# Minibinder variants against a bacterial carboxymuconolactone decarboxylase

Target sequence: MSYELPSQFKDLAGEYPDVCKAFENLGTQCHEAGPLGEKTRRLVKLGIAIGTGSEGASHSAVRNALNAGVSKEEIMHVGILAITTIGLPHALAAMTWIKDMFEKS

Starting binder sequence: SKEEIIKEILEEAKGAKSRALQVSIVIDALMERGVDVQPFDENYGDDYSLFTDEDIKAFIESVL

Folding the sequences together gives this model.
Amino acid sequence: MSYELPSQFKDLAGEYPDVCKAFENLGTQCHEAGPLGEKTRRLVKLGIAIGTGSEGASHSAVRNALNAGVSKEEIMHVGILAITTIGLPHALAAMTWIKDMFEKS
Amino acid sequence: SKEEIIKEILEEAKGAKSRALQVSIVIDALMERGVDVQPFDENYGDDYSLFTDEDIKAFIESVL
């Protein structure tokens, strides 16, 4: 653990490293807990990221989906599905975040 | 050299329209160079609005 975090995260990682390590392990266990294949999990994670309205999480979820071999068309379809749940303006914003990652093949 | 690589990555991300996109470009550039930042990206990569320019540079320095 040698990289520097933003000031708000510095106290957590520095004072509570076991909590941060446990959180990383939990993430792995969540991925491994059930029968969903990797591409399916990455699409679900993207839908969750879009649903929370997080630009950073959406960028990460798109990167991970592309690396797992999910197509750009499948990724865009997740953005389309969000329209009727989070509203059109929020879904359009998420689609710009998706397209941000498409320019990096 | 390490310093040339840091400058290249910072320049690549310089024009990004948001801090989140800037950090996303940095992460992509590090991964393209074979640096494993996946645990960071998967678990900590949500709210970058509090990253300063110095934090981004220090992050790059720490993983190279």

All structures and effects on binding described here are computed rather than measured.

## The helix 3 face and its flanks

The binder mutation F40L performs about the same as the starting sequence in silico. F40 rests against target Y3 and L5, whereas the leucine only grazes S2, E4 and F9. The pose shifts, and binder Q38 and D41 lose hydrogen bonds to target N64 and S60. These losses bring no clear penalty, and the starting design remains the parent sequence.

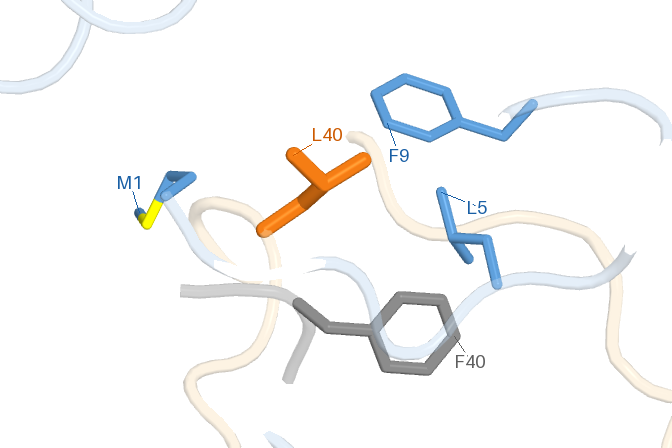
F40L with target M1, L5 and F9, the old binder overlaid on the new pose (old side chain gray, new orange, target residues blue). Here and below, any dashes link polar atoms that lie close in one sampled model; a bond that most other predictions lack is treated as absent in the text.

Combining F40Y with F51W leaves the predicted chance of binding essentially unchanged. In a shifted pose, the tyrosine gives up target Y3 and L5 for a faint contact with E24, and the tryptophan loses the contact F51 makes with target P6. New contacts from binder D28 and E42 to target R63 and K45 may compensate.

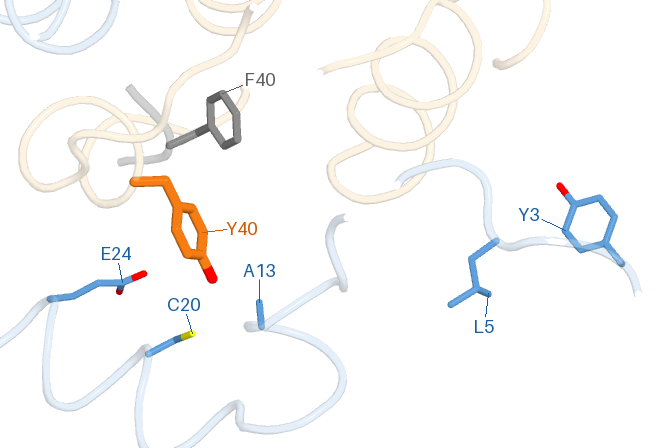
F40Y with target Y3, L5, A13, C20 and E24.

The M31D/G45Q variant is on a par with the parent sequence in silico. In helix 2, aspartate abandons the methionine's contact with target R63 and merely brushes N67. In helix 3, glutamine leans on target A57, which glycine only skims, so a loss and a gain may cancel.

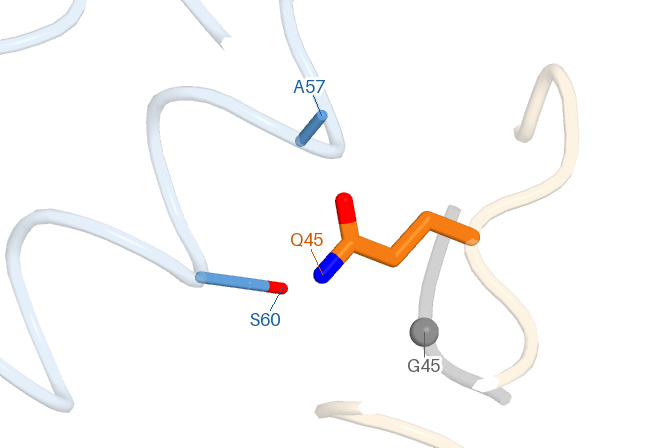
G45Q with target A57 and S60.

By the model, I27L makes binding neither more nor less likely. Both isomers lie against target R63, whose long aliphatic stem can plausibly accommodate either shape. Binder D46 and D55 gain contacts with target A57 and P6, while Q38 loses its hydrogen bond to target N64.

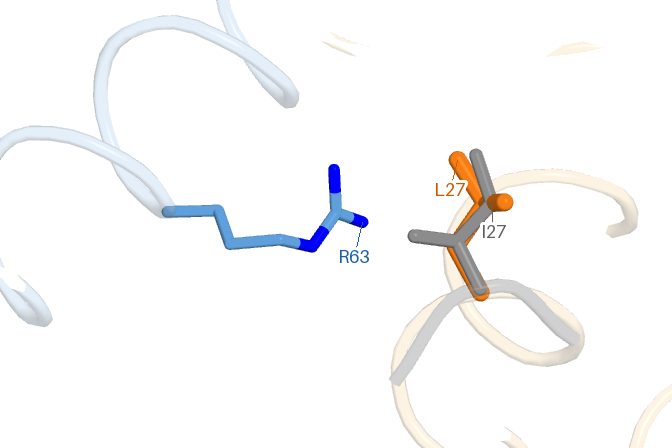
I27L with target R63.

Y44M also matches the parent sequence in silico. The tyrosine touches and hydrogen-bonds to target E24, while methionine finds no lasting partner and the pose moves. The contacts do not explain why this costs so little.

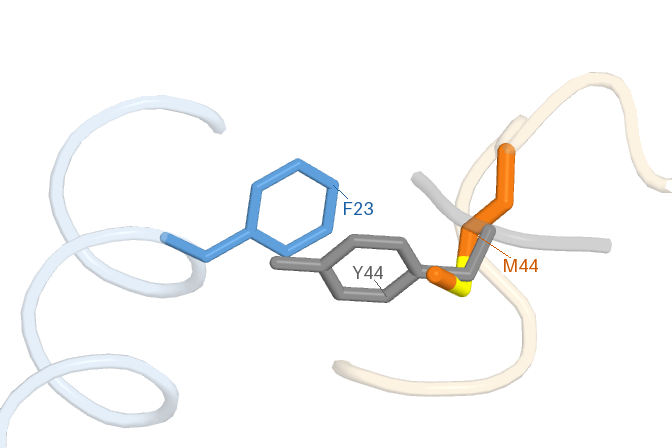
Y44M with target F23, the old binder overlaid on the new pose.

With I25Y and D46I together, the predicted outcome hardly moves. Binder position 25 loses a marginal contact with target K104. At position 46, a hydrogen bond to target S54 gives way to a hydrophobic contact with F9, apparently an even exchange. None of the mutations so far is carried forward.

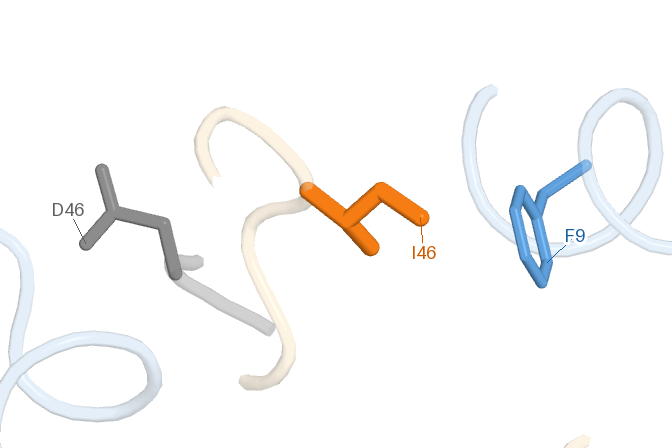
D46I with target F9, the old binder overlaid on the new pose.

F40M is about as likely to bind as the parent sequence, by the model, and is not kept. The aromatic contacts with target Y3 and L5 disappear, and a backbone hydrogen bond with target S60 forms. Binder Q38 moves from target N64 to Y3, while E42 loses its hydrogen bond to target H31 and meets K45. This part of the interface seems able to settle in several comparable ways.

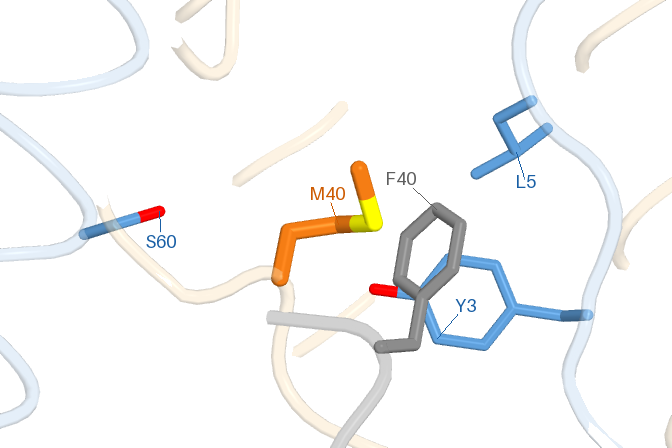
F40M with target Y3, L5 and S60.

## The far end of helix 3

D46S outperforms the parent sequence by a wide margin in silico and replaces it. The aspartate hydrogen-bonds to target S54, whereas serine only skims S54, G56 and A57. The gains lie elsewhere: binder G45 forms a backbone-to-backbone hydrogen bond with target A57, and binder D47 and D55 reach target F9 and P6, although E42 loses its bond to target N64.

A small, neutral side chain probably lets the two backbones approach more closely. Removing the charge may not suffice, since the bulkier isoleucine, tested alongside I25Y, gives no such gain.

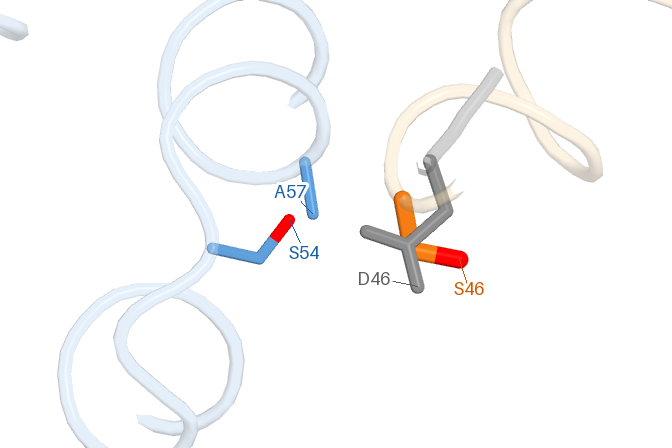
D46S with target S54 and A57.

Adding D47S makes binding more likely still, by the model, and this variant becomes the parent sequence. Both aspartate and serine sit against target F9, and binder E42 gains a contact with target H31. The likely benefit is the removal of a carboxylate from beside a nonpolar ring, where it would shed water without finding a countercharge.

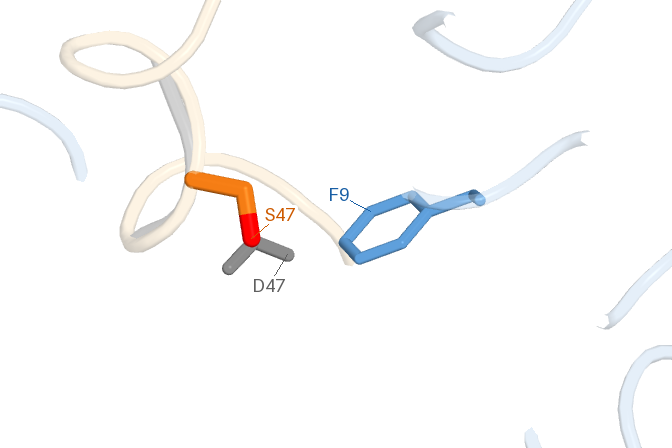
D47S with target F9.

## Helices 4 and 2

D55N, in helix 4, makes no appreciable difference in silico. The aspartate touches target P6 and S7 and hydrogen-bonds to both the side chain and the backbone of S7. Asparagine retains only hydrogen bonding to S7, and binder L50 loses a backbone hydrogen bond with target Q8. A neutral polar group appears adequate here.

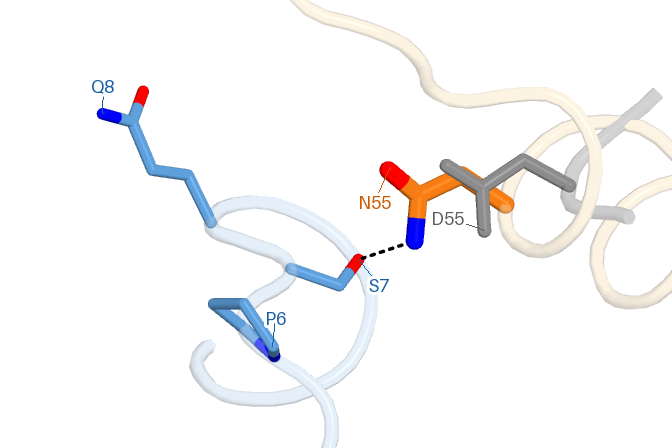
D55N with target P6, S7 and Q8.

The helix 2 charge reversal E32R leaves predicted binding much as it is. Glutamate only grazes target K104, and arginine has no persistent partner, which suggests that the position is peripheral. Binder D55 loses a hydrogen bond to target S7 without evident cost.

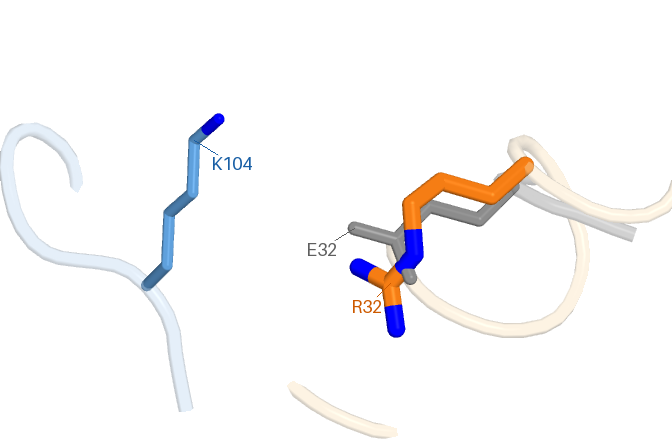
E32R with target K104.

Pairing Y48F with D55N yields a variant level with the parent sequence in silico. Either ring at position 48 covers target G56, so the hydroxyl seems dispensable. N55 keeps the contact with target P6 but loses S7, while binder D28 gains a salt bridge to target K104.

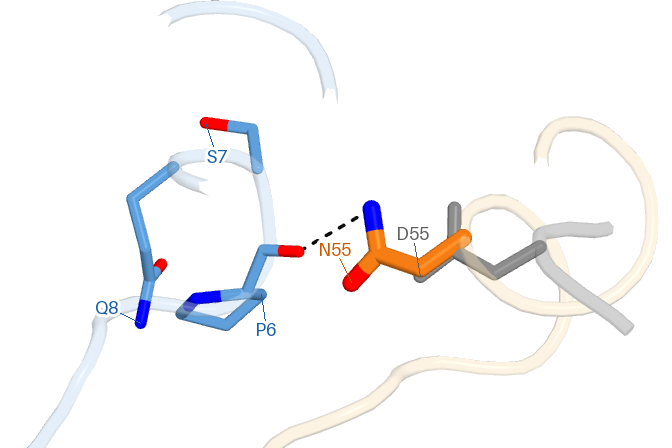
D55N with target P6, S7 and Q8.

For D28E, the model finds binding about equally likely. Both acids form a salt bridge with target R63. The longer glutamate also lies along that arginine, but binder D41 stops doing so, which may leave no net gain. The D46S/D47S design remains the parent sequence.

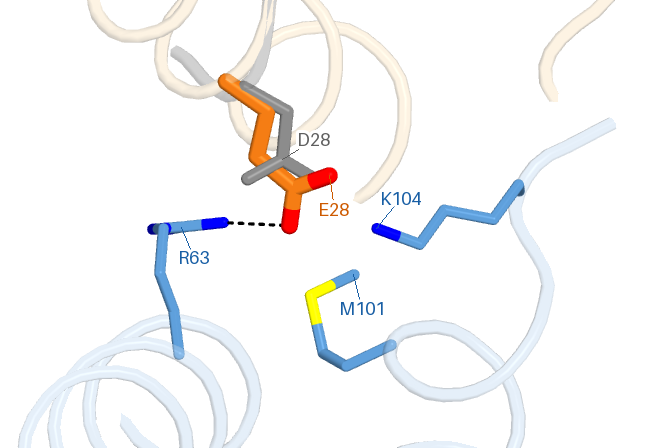
D28E with target R63, M101 and K104.

## The start and middle of helix 3

F40W underperforms in silico and is dropped. Phenylalanine meets target Y3 and L5, but tryptophan holds only Y3. Binder D41, S47 and S62 also lose their respective contacts with target R63, F9 and the E4 backbone. Since leucine and methionine are tolerated in the starting design, the likely problem is that the large indole disturbs the surrounding fit.

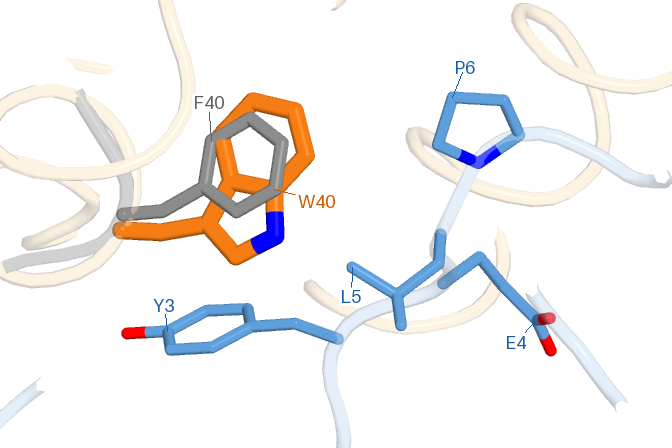
F40W with target Y3, E4, L5 and P6.

The double mutant N43Y/S47L outperforms the parent sequence in silico and takes its place. Y43 preserves the asparagine's contacts with target F23 and E24, extends to G27, and hydrogen-bonds to the backbone of G27 and T28. Glycine's lack of a side chain plausibly leaves room for the ring on this target helix.

L47 adds target P6 to the existing F9 contact, placing a hydrophobic side chain on a hydrophobic patch. Binder E42 also gains a salt bridge with target K45. Neither mutation is tested alone, so the gain cannot be divided between them.

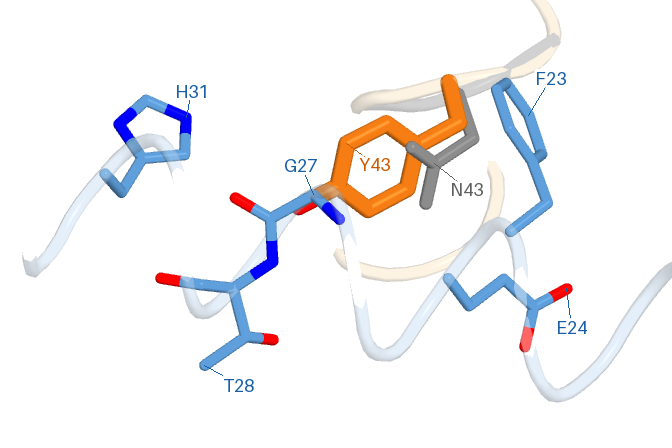
N43Y with target F23, E24, G27, T28 and H31.

Introducing F40Y together with E42L makes binding less likely, by the model. Position 40 touches target Y3 with either ring. E42 hydrogen-bonds to target H31 and forms salt bridges with R42 and K45, whereas leucine only brushes R42 and N64. Binder Y43 also loses its bond to the target G27 backbone, and F59 leaves target Y3. The missing carboxylate is the probable cause, although this variant does not isolate it.

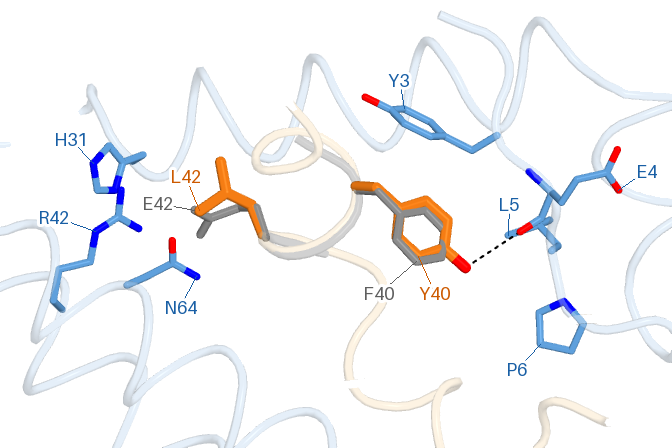
E42L and F40Y with target Y3, E4, L5, P6, H31, R42 and N64.

E42V on its own underperforms the parent sequence in silico. Like leucine, valine gives up the bonds to target H31, R42 and K45 and makes only faint contact with R42 and N64. A new hydrogen bond from binder D41 to target N64 does not make up for this. The result supports the inference that this basic cluster needs an acidic partner, and E42 is retained.

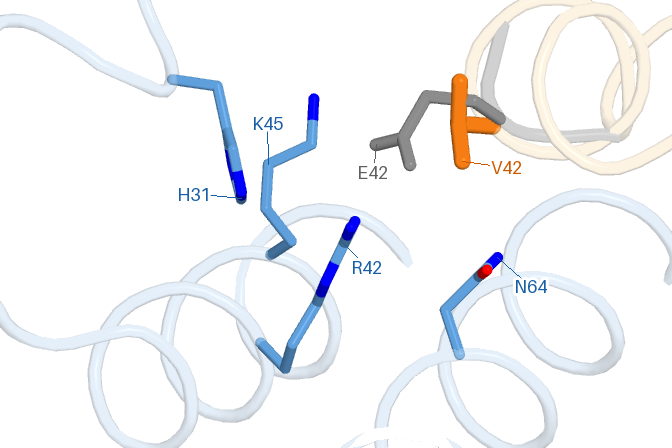
E42V with target H31, R42, K45 and N64.

## The complete interface

The best design carries N43Y, D46S and D47L (by way of serine) relative to the start. It far outperforms the starting sequence in silico, and its interface is predicted with confidence.

Final binder sequence: SKEEIIKEILEEAKGAKSRALQVSIVIDALMERGVDVQPFDEYYGSLYSLFTDEDIKAFIESVL

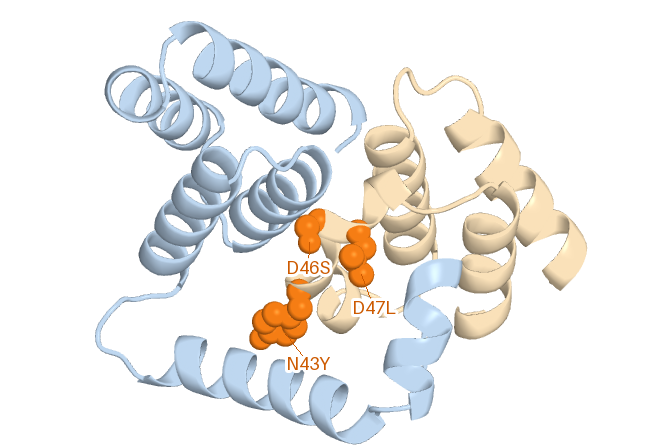
The final complex, with the target pale blue, the binder pale orange and side chains that differ from the start as orange spheres.

The predictions favor a binder that engages this target mainly through helix 3. Position 46 does best with a small, neutral serine, which appears to let binder G45 pair with the backbone of target A57. Position 47 prefers an uncharged residue against target F9. The best combination has leucine there, also reaching target P6, and tyrosine at position 43, lying along target F23, E24 and G27. Position 42 calls for an acid facing target H31, R42 and K45.

Around this core, binder D28 and D41 form salt bridges with target R63, binder L21 and S24 meet target H59, and binder F40, F59 and V63 gather around target Y3. Conservative changes at binder positions 27, 28, 48 and 55 are tolerated, as is charge reversal at 32. The predictions argue against aspartate at 46 or 47, aliphatic residues at 42, and a side chain as large as tryptophan at 40.